Substitutions in a minibinder against ribosomal RNA large subunit methyltransferase H

The starting design was an 86-residue helical minibinder that lay against a largely helical face of bacterial ribosomal RNA large subunit methyltransferase H. Every statement about binding comes from a prediction, and the structures were likewise computed rather than measured.

Target sequence: MNKVTLLAVGSVKTAWAKEGCDQYLDRIDIDVIEVPASKQKDELKQKEEDSDALLKRLEKMKGEVWVLDDTGISMTSLTFAKTLEKCRDCSVPLIFVLGGAFGLTDAVRQRGDTLLRLSEMVLPHELCRVVFLEQLYRAHQIQKGTGYHH

Starting design: GPELDPSLFSEFKSPEKAFFYVFMELRVLQELLAVAYGAGEDNSPEAKAARQERALEQLREKLDENGVPEEDQEAVLSLFSEMLDQ

Co-folded model of the target and the binder:
Amino acid sequence: MNKVTLLAVGSVKTAWAKEGCDQYLDRIDIDVIEVPASKQKDELKQKEEDSDALLKRLEKMKGEVWVLDDTGISMTSLTFAKTLEKCRDCSVPLIFVLGGAFGLTDAVRQRGDTLLRLSEMVLPHELCRVVFLEQLYRAHQIQKGTGYHH
Amino acid sequence: GPELDPSLFSEFKSPEKAFFYVFMELRVLQELLAVAYGAGEDNSPEAKAARQERALEQLREKLDENGVPEEDQEAVLSLFSEMLDQ
């Protein structure tokens, strides 16, 4: 009974990333909002523009903001599923924030109510989105008791 | 337990759909990515290539155990290799 939103920078471009995202999106109840990716050549300027676009969009939204960041806390899939269930039972809207290719500024991290680390692995950018959606799908399967998660 | 229906591979409209059918049914995306990317380990090109080769070998073993025809195995493995080469 809560709204779950992924706020991300840009769209996925490769065919496998599009199919991966579509597969999980067809099976979970999540809204995707994509801010335009920065066209700056300089990595720092791209990171800053991407982050500013995310922050601007967040000003229009209500809910707990969970920033996906490699400095965040780690959760097991069971803990993640239980935490999501608690938010749903309390009707807390959730907004997951995923940065662009060059990451996030500290301003976005400070805006987050929670910083979440997806994995211990250093993953390519488009794979991060696919992995996040798989993690969310896995949490949904744990809640339904389908046996998807061992 | 998780298993594939190898007869479905002739029906998929794209190699990407076949690829994600495998990962959805066998439930191995996280497991194989953990093999391929290895958290906090040696990041030399040689070490990365070795981990990716191990992940590809493990995926091939699972496809073979499920009776997937060789040509369909190669399509899935090619896509996994492309995913890992990001």
């Amino acid at each position: 009974m809560n709204k779950v939103t992924l706020l991300a920078v840009g769209s996925v471009k490769t065919a496998w990333a599009k199919e991966g995202c579509d597969q999980y999106l067809d099976r979970i109840d999540i809204d995707v909002i994509e801010v335009p990716a920065s066209k700056q050549k300089d990595e720092l300027k791209q990171k800053e523009e991407d982050s500013d676009a995310l922050l601007k969009r967040l000003e229009k939204m209500k809910g707990e903001v969970w920033v996906l960041d490699d400095t965040g806390i780690s959760m097991t899939s069971l803990t993640f599923a239980k935490t999501l269930e608690k938010c749903r039972d309390c009707s807390v809207p959730l907004i997951f924030v995923l940065g662009g290719a060059f990451g996030l500024t500290d301003a976005v991290r400070q805006r987050g109510d929670t910083l979440l680390r997806l994995s211990e692995m250093v993953l390519p950018h488009e794979l991060c989105r696919v992995v996040f959606l798989e993690q969310l799908y896995r949490a949904h399967q744990i809640q339904k008791g389908t046996g998807y998660h061992h | 337990g998780p298993e594939l229906d190898p007869s479905l591979f002739s029906e998929f409209k794209s190699p990407e759909k076949a690829f994600f059918y495998v990962f959805m049914e066998l439930r191995v995306l996280q497991e194989l990515l953990a093999v391929a990317y290895g958290a906090g380990e040696d990041n030399s090109p040689e070490a990365k290539a070795a981990r990716q080769e191990r992940a590809l070998e493990q995926l091939r073993e699972k496809l073979d155990e499920n009776g997937v025809p060789e040509e369909d195995q190669e399509a899935v493995l090619s896509l996994f290799s492309e995913m890992l080469d990001q």

Binder helix 2 ran along the target helix spanning Ala15 to Arg27. Helix 3 covered target Met121, Leu127 and Glu134, and helix 5 rested on target Trp16. Each round modified the best design so far, termed the parent.

Round 1 combined F20M, R27N and L33Y. Binder Phe20 had lain over target Gly20 and Val130, binder Arg27 against target Tyr148, and binder Leu33 on target Met121 and Leu127. Predicted binding was much weaker. The variant could not be placed reliably, and no single substitution could be blamed.

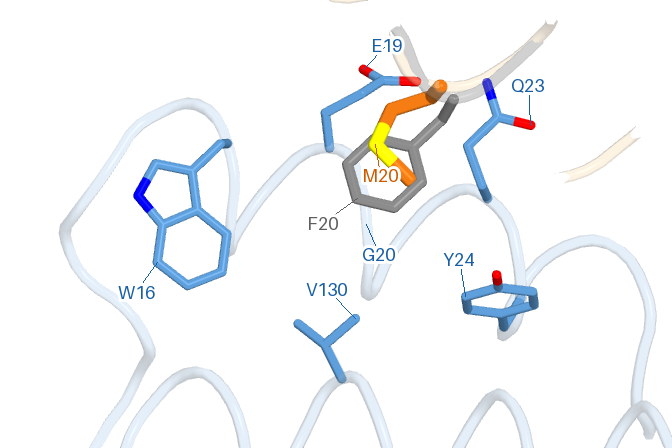
F20M overlaid on the parent's pose near target Gly20, Tyr24 and Val130, with the old side chain gray, the new one orange and target residues blue. Only one of the repeated predictions is pictured each time, with dashes for its possible hydrogen bonds; the description keeps to bonds found in a majority of the models.

Round 2 introduced L79V in helix 5, where leucine had leaned on target Trp16. The variant was predicted to bind much better and became the parent. The shorter valine only grazed Trp16, and binder Gln30 stopped packing against target Glu134. These contacts did not explain the gain.

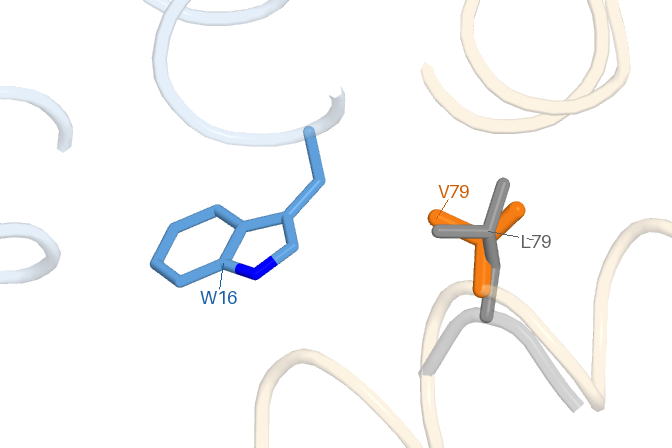
L79V beside target Trp16.

Round 3 brought together E16V, K17R and L33A. Binder Glu16 had touched target Ala15, Trp16 and Glu19, Lys17 had formed a salt bridge with that glutamate, and Leu33 had covered target Met121 and Leu127. The set was predicted to be severely damaging, and no dependable pose emerged. Lost nonpolar packing at position 33 was one possible cause.

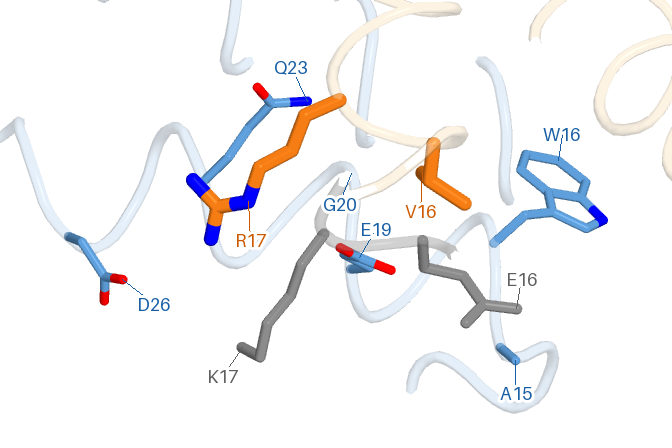
E16V and K17R near target Ala15, Trp16 and Glu19.

In round 4, R27G removed a loop arginine that had contacted target Tyr148 and hydrogen-bonded to the backbone of target Gly147. Predicted binding was stronger, and the substitution was kept. The glycine backbone formed a hydrogen bond with target Arg138. Removing a long, positive side chain near that arginine may have mattered more than the new bond.

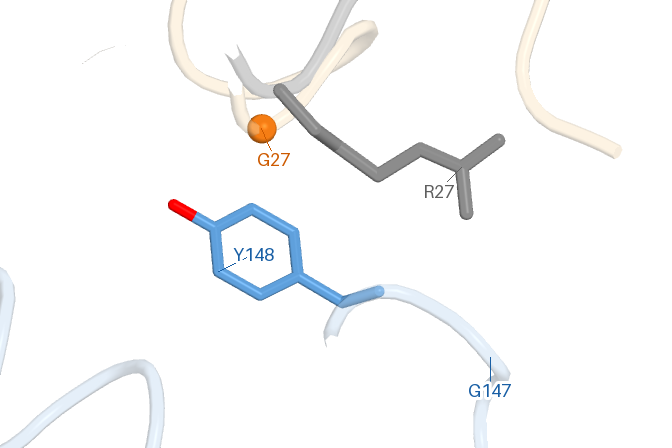
R27G beside target Gly147 and Tyr148.

Round 5 tested F20I in helix 2, where the parent's ring touched target Trp16, Glu19, Gly20, Gln23, Tyr24 and Val130. It was predicted to weaken binding greatly. Isoleucine reached only Glu19, Gly20 and Gln23, while binder Lys17 lost its salt bridge and Leu33 left target Met121. A short, branched residue probably could not replace a flat ring over the space that glycine leaves on a helix.

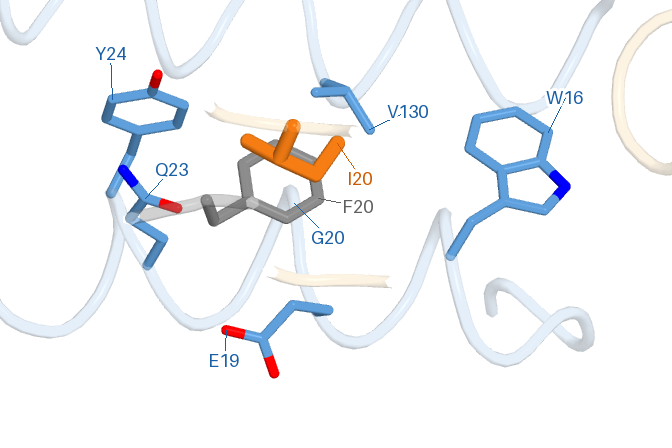
F20I among target Trp16, Gly20, Tyr24 and Val130.

Round 6 combined L8K, F23L and M24L. Binder Leu8 had made no lasting contact, Phe23 had brushed target Tyr148, and Met24 had nestled among target Gln23, Tyr24, Arg27 and Tyr137. The variant was predicted to bind better, and all three were carried forward. Leu24 kept the same partners, Leu23 skimmed target Tyr24 and Tyr148, Lys8 stayed off the interface, and binder Gln30 gained packing on target Arg138. The less flexible leucine may have suited position 24, but its contribution was not isolated.

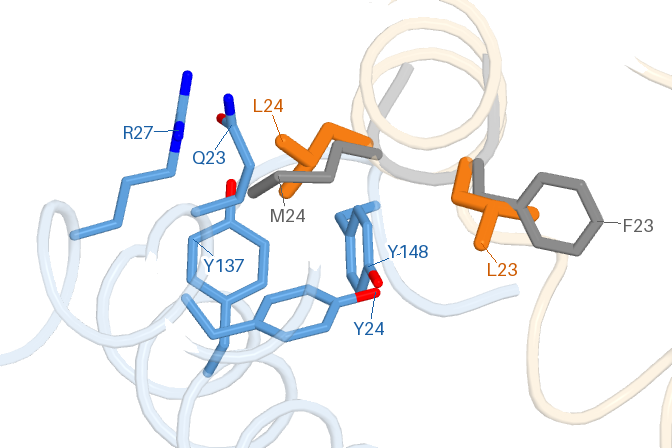
M24L and F23L near target Tyr24, Arg27, Tyr137 and Tyr148.

Round 7 applied K17H, L24Q and Q86I. Binder Lys17 had paired with target Glu19, Leu24 had met target Tyr24 and Tyr137, and Gln86 had touched target Trp16 and Pro124. Predicted binding was weaker. His17 lacked the salt bridge, Gln24 hydrogen-bonded to target Gln23 and Arg27 but lost Tyr137, and Ile86 found no stable partner. The new hydrogen bonds apparently did not repay the combined losses.

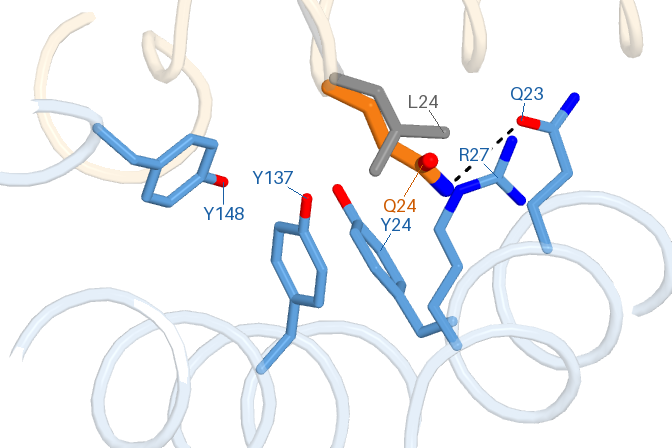
L24Q among target Gln23, Tyr24, Arg27 and Tyr137.

Round 8 comprised F20L, G38S and E82R. Binder Phe20 had reached target Tyr24 and Val130, Gly38 had lacked a steady partner, and Glu82 had grazed target Trp16. The variant was predicted to bind far worse. Leu20 missed Tyr24 and Val130, and binder Glu16 left target Ala15. Contacts at the other two sites were unchanged, making loss of the ring the likeliest cause.

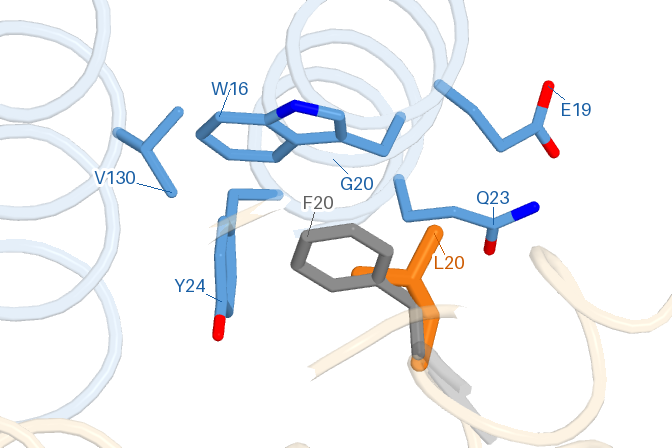
F20L near target Gly20, Tyr24 and Val130.

In round 9, A34W enlarged a helix 3 residue that had scarcely reached target Met121. It was predicted to be tolerated, and the parent was retained. Tryptophan packed against Met121, suggesting that extra contact there was worth little.

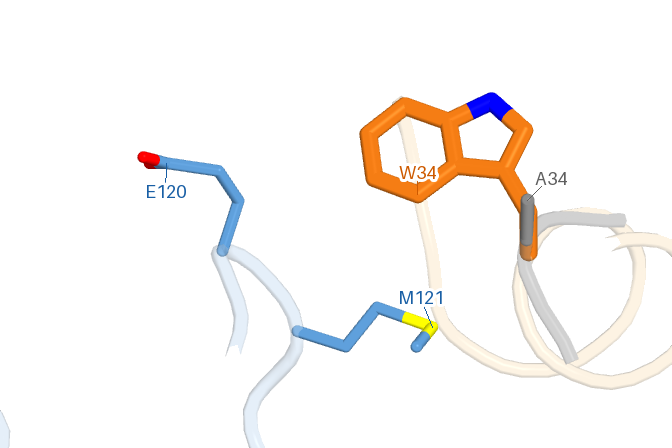
A34W beside target Glu120 and Met121.

Round 10 introduced L29N in helix 3, where leucine had rested against target Glu134. This was predicted to weaken binding. Asparagine still touched Glu134, while the hydrogen bond from binder Gln30 moved from Glu134 to target Arg138. A smaller, polar residue probably covered this surface less well.

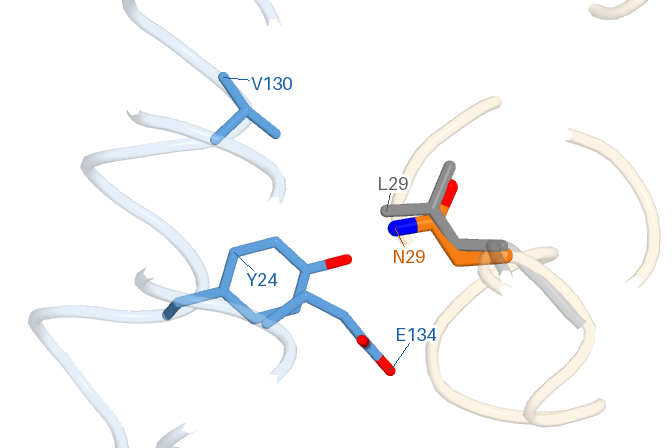
L29N near target Tyr24, Val130 and Glu134.

Round 11 joined F20K, L24Y and G27S. Binder Phe20 and Leu24 had both contacted target Gln23 and Tyr24, and Gly27 had bonded to target Arg138. Predicted binding was far weaker, with no trustworthy placement of the binder. A charge in the ring's place or crowding at position 24 could have been responsible.

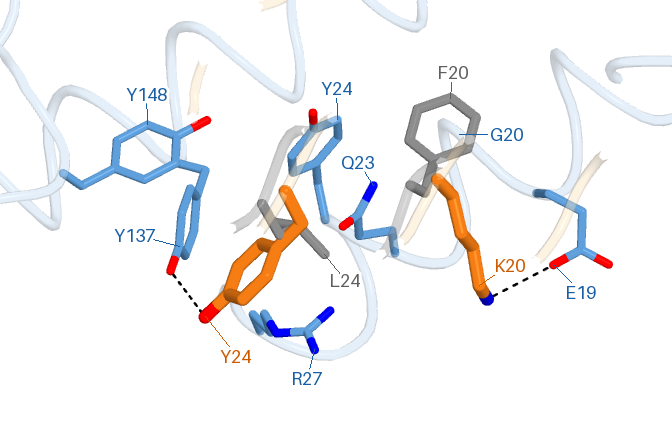
L24Y and F20K near target Gly20, Gln23, Tyr24 and Tyr137.

In round 12, Q30D replaced a helix 3 glutamine that had hydrogen-bonded to target Glu134 and lain against Arg138. Predicted binding was essentially unchanged, and the parent stood. Aspartate formed a salt bridge with Arg138, perhaps offsetting the lost hydrogen bond.

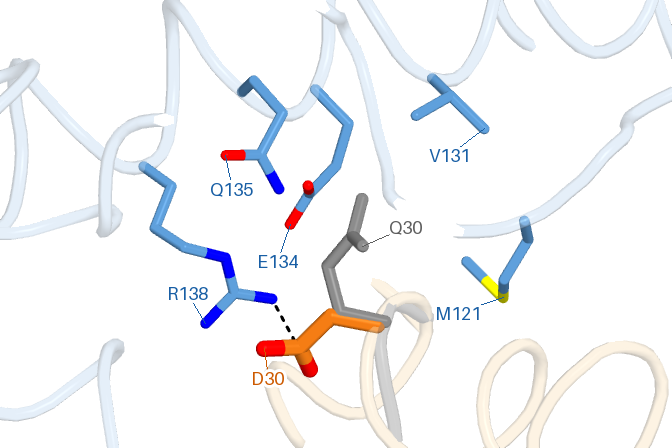
Q30D beside target Glu134 and Arg138.

Round 13 tested Q30I at the same site beside target Glu134 and Arg138. The variant was predicted to bind about as well as the parent and was not adopted. Isoleucine instead touched target Val131 and Gln135, so nonpolar packing could apparently stand in for the polar contact.

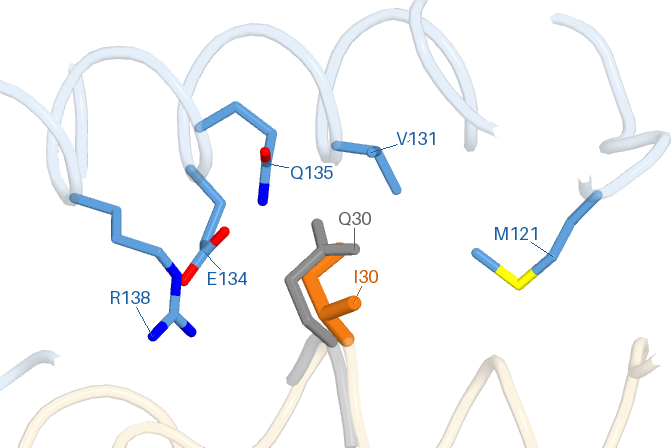
Q30I among target Val131, Glu134, Gln135 and Arg138.

Round 14 examined G27S alone, where the glycine backbone had bonded to target Arg138. It was predicted to be tolerated without gain, so glycine remained. Serine instead lay against target Tyr148 and hydrogen-bonded to its backbone and to target His150, seemingly an even exchange. This pointed to the other two substitutions as the source of the loss in round 11.

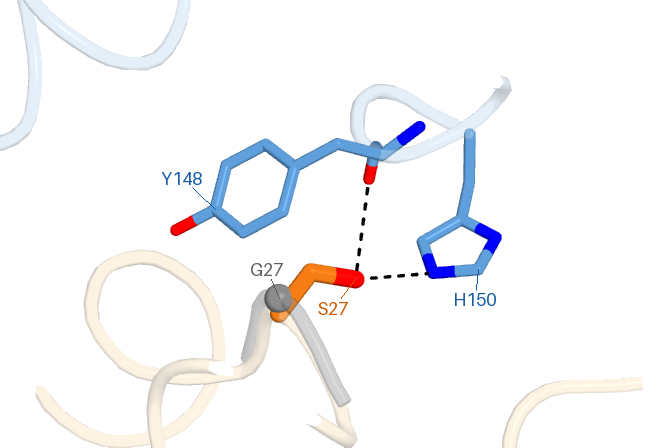
G27S beside target Tyr148 and His150.

In round 15, F20Y added a hydroxyl to the ring lying on target Glu19, Gly20, Gln23, Tyr24 and Val130. Predicted binding held steady, and phenylalanine was kept. Tyrosine lost Val130 but retained the other partners and hydrogen-bonded to the backbone of target Trp16. An aromatic ring reaching Tyr24 thus appeared to be the important feature.

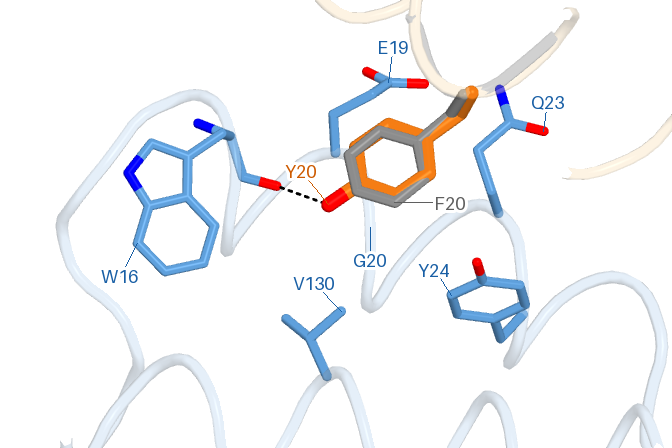
F20Y among target Trp16, Gly20, Tyr24 and Val130.

Round 16 combined F20L, L29Q and Q86E. Binder Phe20 had covered target Gly20 and Tyr24, Leu29 had met target Glu134, and Gln86 had touched target Trp16 and Pro124. Together they were predicted to be highly damaging. No reliable pose was available, although earlier rounds cast suspicion on losing the ring and making position 29 polar.

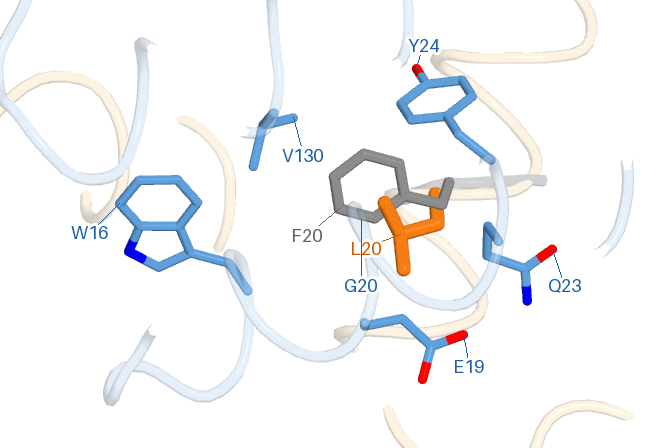
F20L overlaid on the parent's pose near target Gly20, Tyr24 and Val130.

Round 17 applied F20N, G27M and L29W, at binder positions whose partners had included target Tyr24, Arg138 and Glu134, respectively. The variant was predicted to bind much worse, and its pose shifted. Asn20 bonded to the backbone of target Trp16 but lost Gln23, Tyr24 and Val130. Met27 touched target Tyr148, Trp29 met target Leu127 and Val130, and binder Gln30 lost its bond to target Glu134. The missing ring and the added bulk may both have contributed.

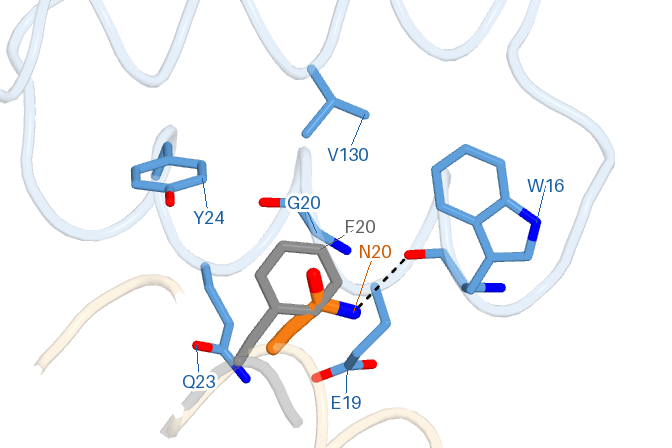
F20N near target Trp16, Glu19, Gly20 and Tyr24.

The best design overall was that of round 6, carrying L8K, F23L, M24L, R27G and L79V. Its interface was modelled with confidence, and its predicted binding was much stronger than that of the start.

Final design: GPELDPSKFSEFKSPEKAFFYVLLELGVLQELLAVAYGAGEDNSPEAKAARQERALEQLREKLDENGVPEEDQEAVLSVFSEMLDQ

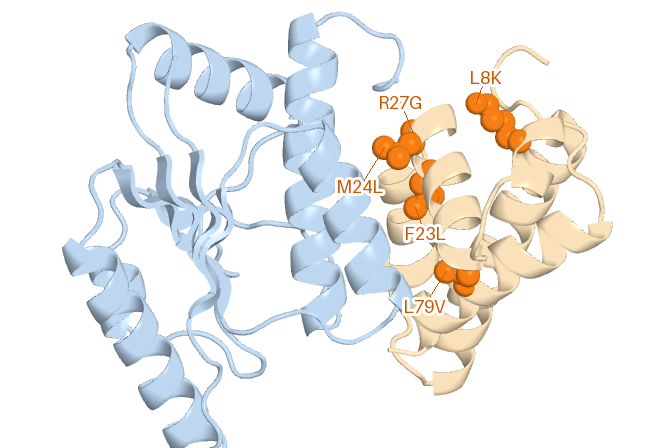
The final complex, with the target pale blue, the binder pale orange and side chains that differ from the start as orange spheres.

Against this target, the predictions favored an aromatic residue at binder position 20, phenylalanine or tyrosine, lying over target Gly20 and reaching Tyr24. They also favored leucine at binder positions 24 and 29, glycine or serine at 27, and valine over leucine at 79. The best design retained binder Lys17 paired with target Glu19, Leu33 and Tyr37 on target Met121 and Leu127, and Glu16, Met83 and Gln86 around target Trp16, although none of these was tested alone. Binder position 30 accepted polar, acidic or nonpolar side chains, and bulk at 34 added nothing. The predictions argued most strongly against losing the ring at 20, then against a small polar residue at 29, and, less certainly, against polar or bulky replacements at 24 and changes of size at 33.